# Shaping a minibinder for chromosomal protein MC1

The target is chromosomal protein MC1 from Halobacteria, possibly a single domain of it.

Target sequence: MVREDGKRNFVMLEDGEKTKQFTGEMPRQAALKAARRLDGYESYDSESDAEADPTEIRLLERGTDRVHIYHAWAWEDTAPNTKPGWMKENNVSSVMRGNVSKQRIEHTDT

Starting binder: NKLSKKEKYKEKKKIKKLAKKLDKKLVEYIEDLSDKEFKKEMKKIMKEFIKGLKKFFKKLGEKFTESDEEWVEYLLEEKGDSPNDIANEIVKNL

Folding the sequences together gives this model.
Amino acid sequence: MVREDGKRNFVMLEDGEKTKQFTGEMPRQAALKAARRLDGYESYDSESDAEADPTEIRLLERGTDRVHIYHAWAWEDTAPNTKPGWMKENNVSSVMRGNVSKQRIEHTDT
Amino acid sequence: NKLSKKEKYKEKKKIKKLAKKLDKKLVEYIEDLSDKEFKKEMKKIMKEFIKGLKKFFKKLGEKFTESDEEWVEYLLEEKGDSPNDIANEIVKNL
């Protein structure tokens, strides 16, 4: 299902239950947003350490039968140094960084 | 800045148009690629977008710095923003 602004909606599934929603032009963008919501990122201070202990993210694309499966990991770090003048505070640095790896697409029976 | 309001509006529309074109490439051509191929193709999209942003800033009499470039790359690759998201933020605040 494509929103008026061209973005698609994805619902994260946890134990088969719908939980949080994320938007993106494509599934990977939604997965990146979900990765930044992972708990325990403070325990990793590098991507390589975090990548060794990934979390499975399951994203149902609303309006379809597709469930996009990603592995995700997050770690504690700083964003790029100097914030550009065109960025607002709510768009700025997170001490939490994240990345994802595409695994597969599963299809629901319904 | 020497540009009129009308001229600034035209330049803002041009960068938004480029950003939407690049959003379509993300959806139509690269979303199903493997991680390795996706990274390679995304770098091409980033280069095209950054080139367009440099032209946009230059026409407005603004500087586009290495820090601006690094933040655009971070937003695209790690935060999950699209070129259109970034262009809209820039146009709103520049």

All structures and outcomes here are a model's predictions, plausible but never checked by measurement.

## The target's Glu25 region and Trp86 loop

Binder Val27, in helix 1, rests against target Glu25, and binder loop residue Ser82 grazes target Glu25 and Gln29. What does V27T/S82K do to the starting design, our template?

Prediction: The variant is much less likely to bind, by the model. Lys82 forms a salt bridge with Glu25, but Thr27 hardly reaches it, and binder Asp85 loses its bridge to target Lys7. A new charge pair may not repay disruption nearby.

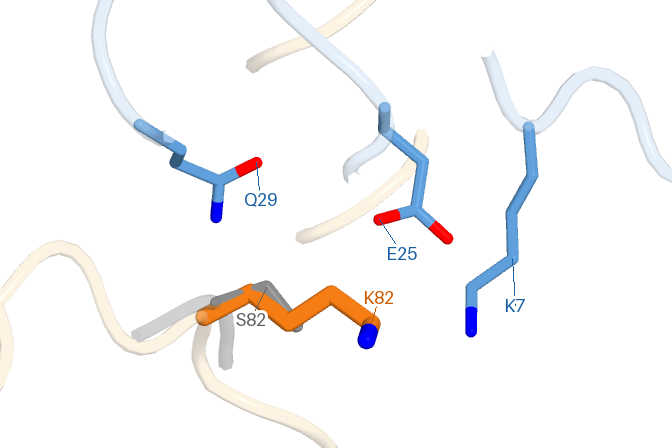
S82K near target Lys7, Glu25 and Gln29, with the old side chain gray, the new one orange and target residues blue. These views use one predicted model apiece and draw its polar contacts as dashes; a bond that most other predictions lack is treated as absent in the text.

In helix 4, binder Ile90 lies against target Trp86. How does I90K fare?

Prediction: The swap is expected to be harmful. Lys90 contacts target Asn90 instead, and binder Leu75 and Ile86 also leave Trp86. A charge probably suits this hydrophobic cluster poorly.

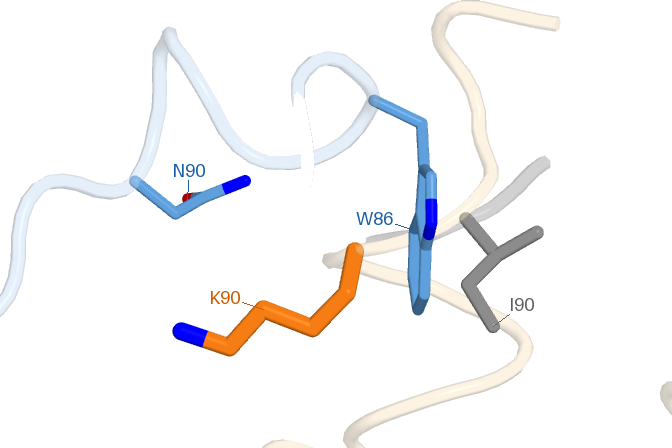
I90K with target Trp86 and Asn90.

Binder loop residue Asp32 hydrogen-bonds through its backbone to target Lys102. What follows from D32Y?

Prediction: Modelled affinity is lower. Tyr32 only skims Lys102, so the ring apparently offers little to replace the lost bond.

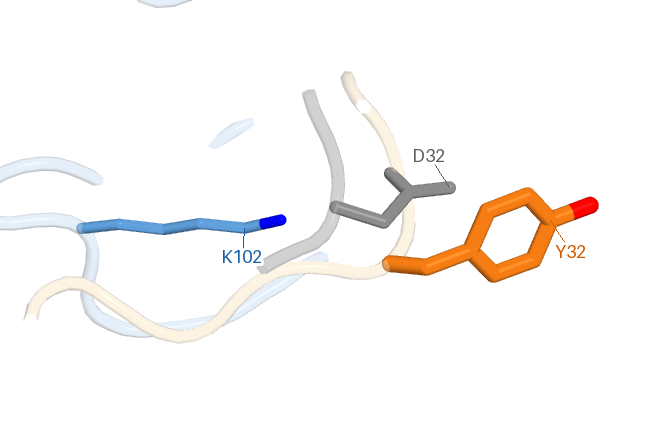
D32Y beside target Lys102.

Binder Ser67, in helix 3, hydrogen-bonds to the backbone of target Thr82, while binder Ser82 sits at the fringe of target Glu25 and Gln29. What about S67H/S82Q?

Prediction: The pair is predicted to be very harmful. The model cannot place this variant reliably, so its contacts offer no explanation.

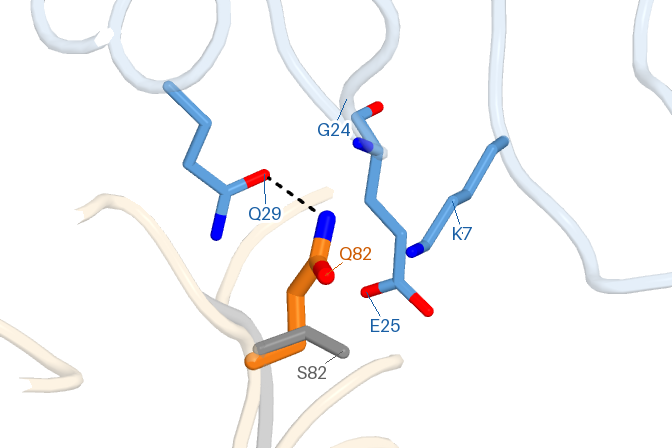
S82Q with target Lys7, Gly24, Glu25 and Gln29.

Binder Asp23, in helix 1, lies near the like charge of target Glu25. What does reversing its charge with D23K do?

Prediction: Binding becomes less likely, by the model. Lys23 touches Glu25 without forming a salt bridge, and binder Asp85 now lies near that acid. The repulsion may simply have moved.

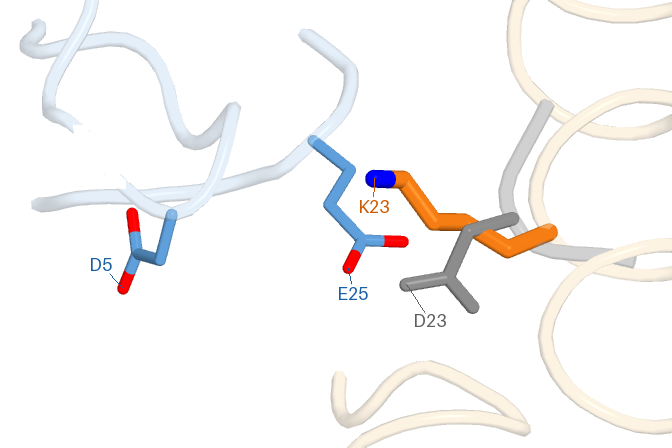
D23K with target Asp5 and Glu25.

## Around target Trp86 and the binder's loops

Binder Leu75, in helix 3, nestles against target Trp86 and Met87, and binder Ile90 also meets Trp86. How does L75F/I90M compare?

Prediction: The swaps look harmless in the model, but bring no gain and are not kept. Both new residues retain the old partners, suggesting that the cluster accepts other hydrophobic shapes.

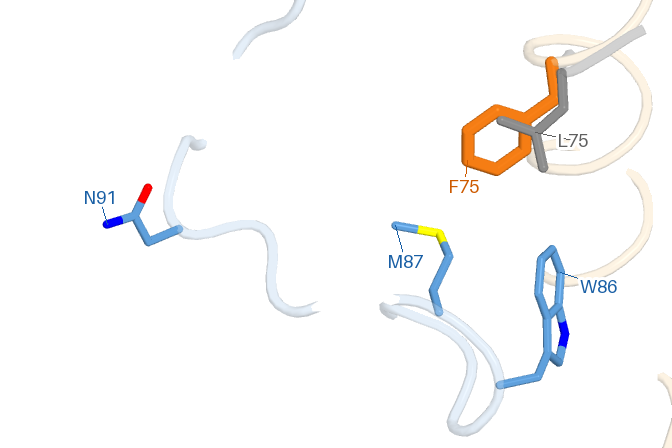
L75F with target Trp86, Met87 and Asn91.

Binder Leu33, in a loop, only brushes target Arg28 and Lys102. What happens with L33A?

Prediction: Computed affinity is lower. Ala33 makes the same faint contacts, so these hardly explain the drop. Leucine may support the binder's own loop.

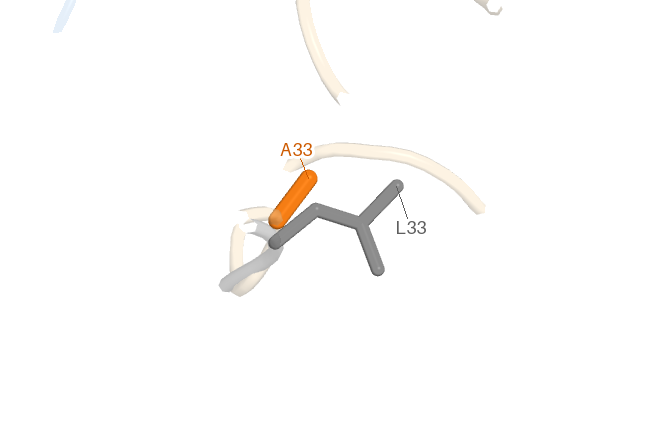
L33A, with no target residue near enough to draw.

Binder loop residue Glu31 forms a salt bridge with target Arg8 and lies against Met26 and Pro27. Binder Glu89, in helix 4, grazes target Trp86, Met87 and Lys88. What does E31I/E89Y bring?

Prediction: Together they are predicted to be harmful. Ile31 keeps the packing and Tyr89 settles against Trp86 and Met87, but the Arg8 bridge disappears. That loss may matter, though neither swap is tested alone.

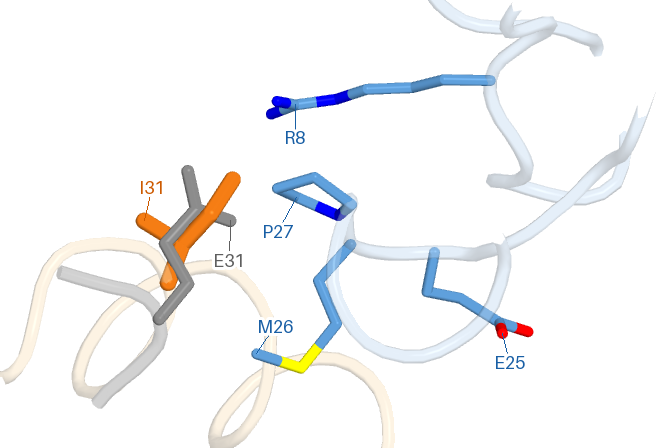
E31I with target Arg8, Glu25, Met26 and Pro27.

Back at binder Leu75, which covers target Trp86 and Met87, how does L75Q fare?

Prediction: The model rates it less likely to bind. Gln75 holds no lasting contact with the target, and binder Val72 leaves Trp86. Since phenylalanine was tolerated, polarity is the likely problem.

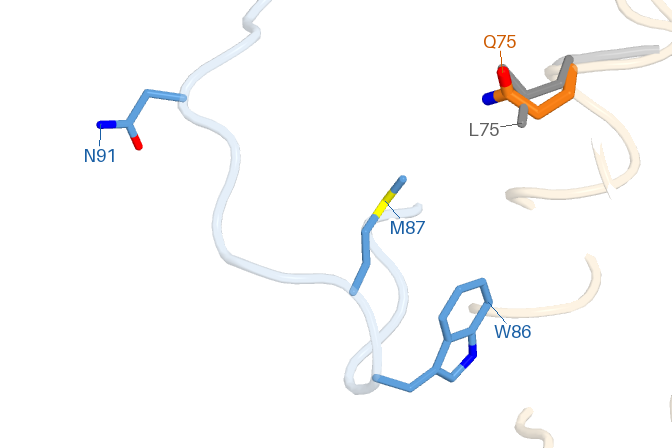
L75Q with target Trp86, Met87 and Asn91.

Binder Ser82 just reaches target Glu25 and Gln29. What does S82Q do by itself?

Prediction: Expected affinity is far lower. Gln82 presses against both residues, while binder Trp71 loses touch with target Val92. Every variant with a longer side chain here fares badly, suggesting that bulk upsets the loop or the docking.

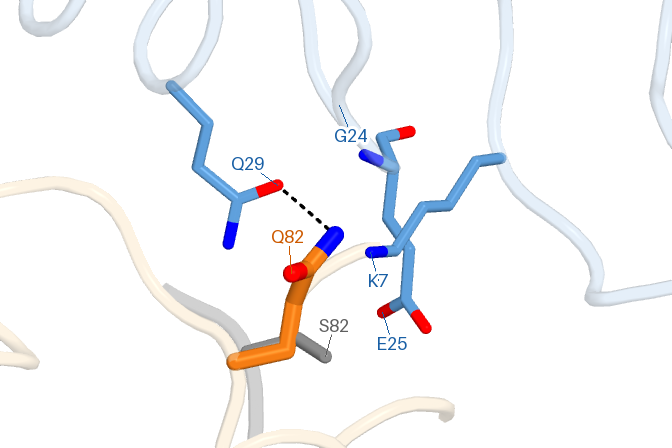
S82Q alone, near target Lys7, Gly24, Glu25 and Gln29.

## Target Met26 and the strand around Arg97

Binder Leu26 in helix 1 and Phe38 in helix 2 both contact target Met26, and Phe38 also lies against target Arg28. What comes of L26Q/F38Y?

Prediction: The pair is predicted to be helpful, and this variant becomes the template. Both positions keep their partners, and binder Ser82 gains a hydrogen bond to target Glu25. More polar side chains may suit this partly charged surface, but neither swap can be credited separately.

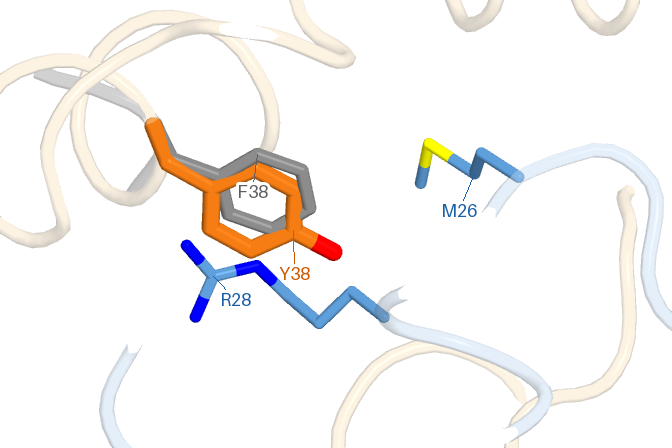
F38Y with target Met26 and Arg28.

Binder Glu78, in helix 3, makes a salt bridge with target Arg97. What does E78N do?

Prediction: Modelled affinity is higher, and the swap joins the template. Asn78 lies against Arg97 and hydrogen-bonds to it and to the backbone of target Gly98. Binder Tyr74 gains contact with target Val95 and a bond to the Met96 backbone. The shorter, neutral side chain probably lets the helix fit this strand more closely.

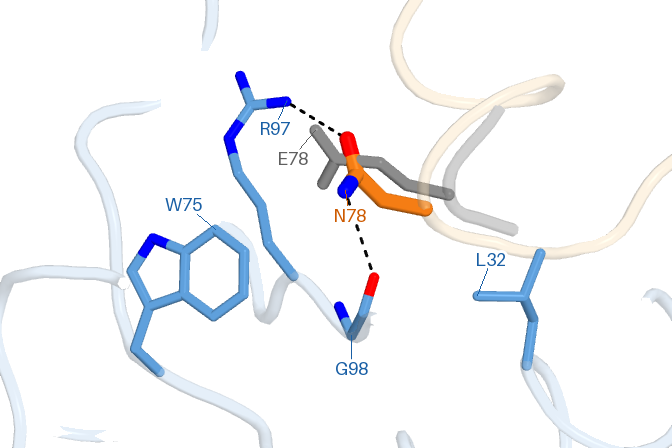
E78N with target Leu32, Trp75, Arg97 and Gly98.

Nearby, binder loop residue Gly80 lightly touches Gln29, Leu32 and Lys33 on a target helix. How about G80N?

Prediction: The variant is far less likely to bind, by the model. Asn80 leans on Leu32 and Lys33 and new backbone bonds appear, but binder Asn78 loses its hydrogen bond to target Arg97. The loop may need glycine's small size or flexibility.

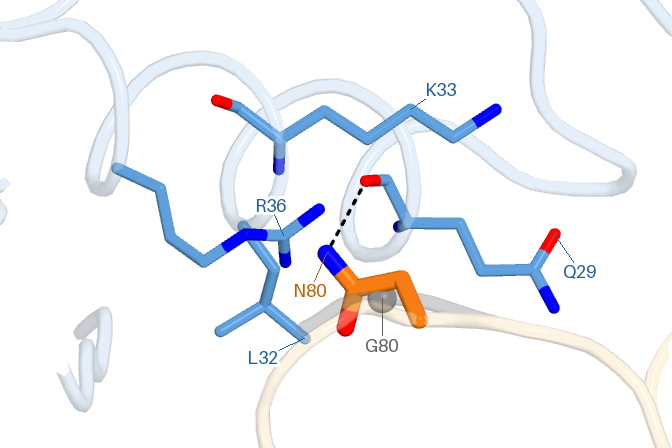
G80N with target Gln29, Leu32, Lys33 and Arg36.

## The target's Pro80 loop and Lys7

Binder Asp68, in helix 3, touches target Pro84 and hydrogen-bonds to Trp86, while binder Glu89 skims target Trp86 and Lys88. What does D68S/E89M change?

Prediction: Computed affinity is about the same, and the template stays. Ser68 largely lets go, while Met89 settles on Trp86. The added packing may offset the lost bond, or both may matter little.

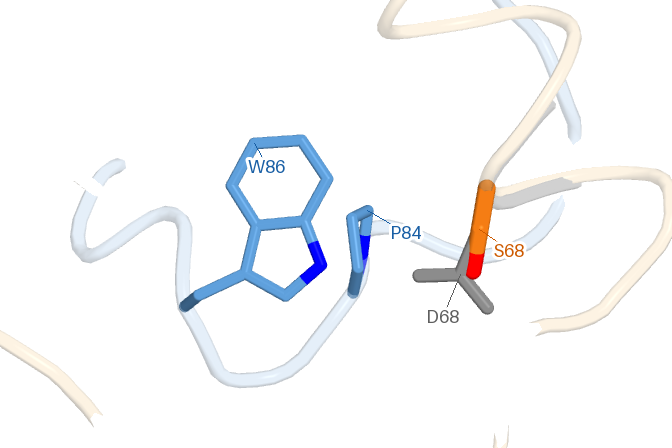
D68S with target Pro84 and Trp86.

Binder Trp71, in helix 3, spreads across target Ala79, Pro80, Lys83, Pro84, Met87 and Val95. Binder Asn78 bonds to target Arg97 and Gly98. What is the effect of W71L/N78H?

Prediction: The model expects this pair to be very harmful. Leu71 reaches only target Pro84, Trp86 and Met87. His78 keeps the Gly98 bond and touches target Trp75, but no longer hydrogen-bonds to Arg97. Losing the broad ring is a plausible cause, though either swap could contribute.

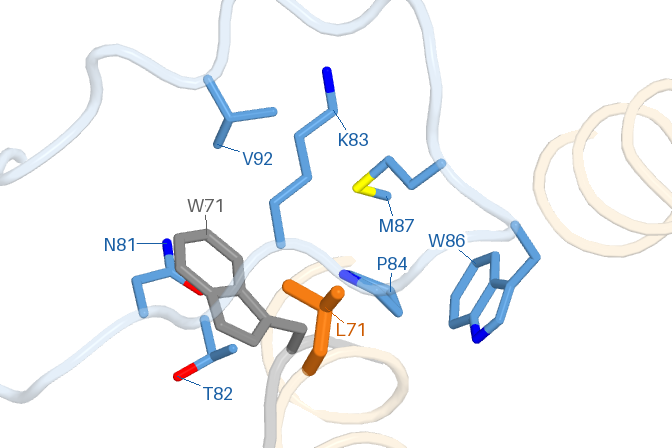
W71L with target Asn81, Thr82, Lys83, Pro84, Trp86, Met87 and Val92.

Binder Leu33 is in faint contact with target Arg28 and Lys102, and binder Asp85, in helix 4, forms a salt bridge with target Lys7. What does L33I/D85E do?

Prediction: Expected affinity is much lower. Ile33 stays peripheral, while Glu85 bridges to both Lys7 and target Lys33, so the contacts do not explain the result. As with alanine, replacing Leu33 may disturb the binder's loop.

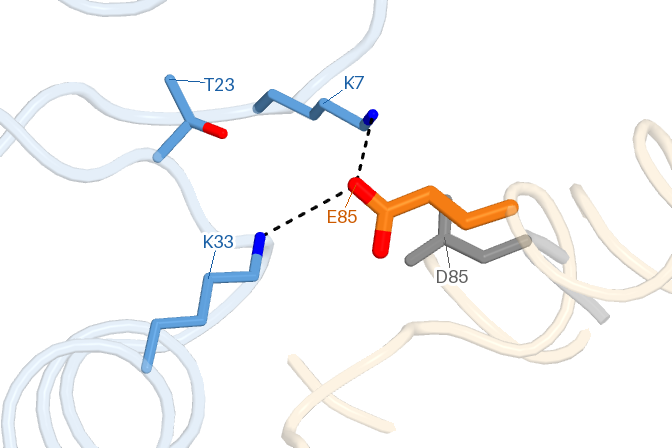
D85E with target Lys7, Thr23 and Lys33.

## What MC1 wants from a binder

The best design carries L26Q/F38Y/E78N. Its predicted affinity is far higher than the starting binder's, and the model is confident of its interface.

Final binder: NKLSKKEKYKEKKKIKKLAKKLDKKQVEYIEDLSDKEYKKEMKKIMKEFIKGLKKFFKKLGEKFTESDEEWVEYLLENKGDSPNDIANEIVKNL

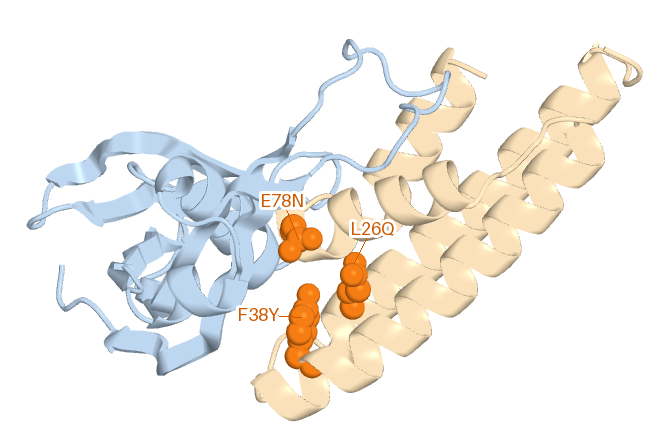
The final complex, with the target pale blue, the binder pale orange and the changed side chains as orange spheres.

The predictions favor a hydrophobic cradle for target Trp86, built from binder Phe57, Val72, Leu75, Ile86 and Ile90, with Trp71's broad ring across the same target loop. Positions 75 and 90 together tolerate other hydrophobic residues, but glutamine at 75 or lysine at 90 is disfavored.

Along the target strand, the model prefers a short, neutral hydrogen-bonding residue at binder position 78, with Tyr74 beside it. Over target Met26, it favors Gln26 and Tyr38 as a pair. The best design also keeps salt bridges from binder Glu31, Asp35 and Asp85 to target Arg8, Arg28 and Lys7, respectively, though none is tested alone.

The predictions argue against enlarging binder Gly80 or Ser82, and for leaving Asp23, Asp32 and Leu33 in place. Even residues that scarcely meet the target can matter, and an extra contact or salt bridge does not ensure higher predicted affinity.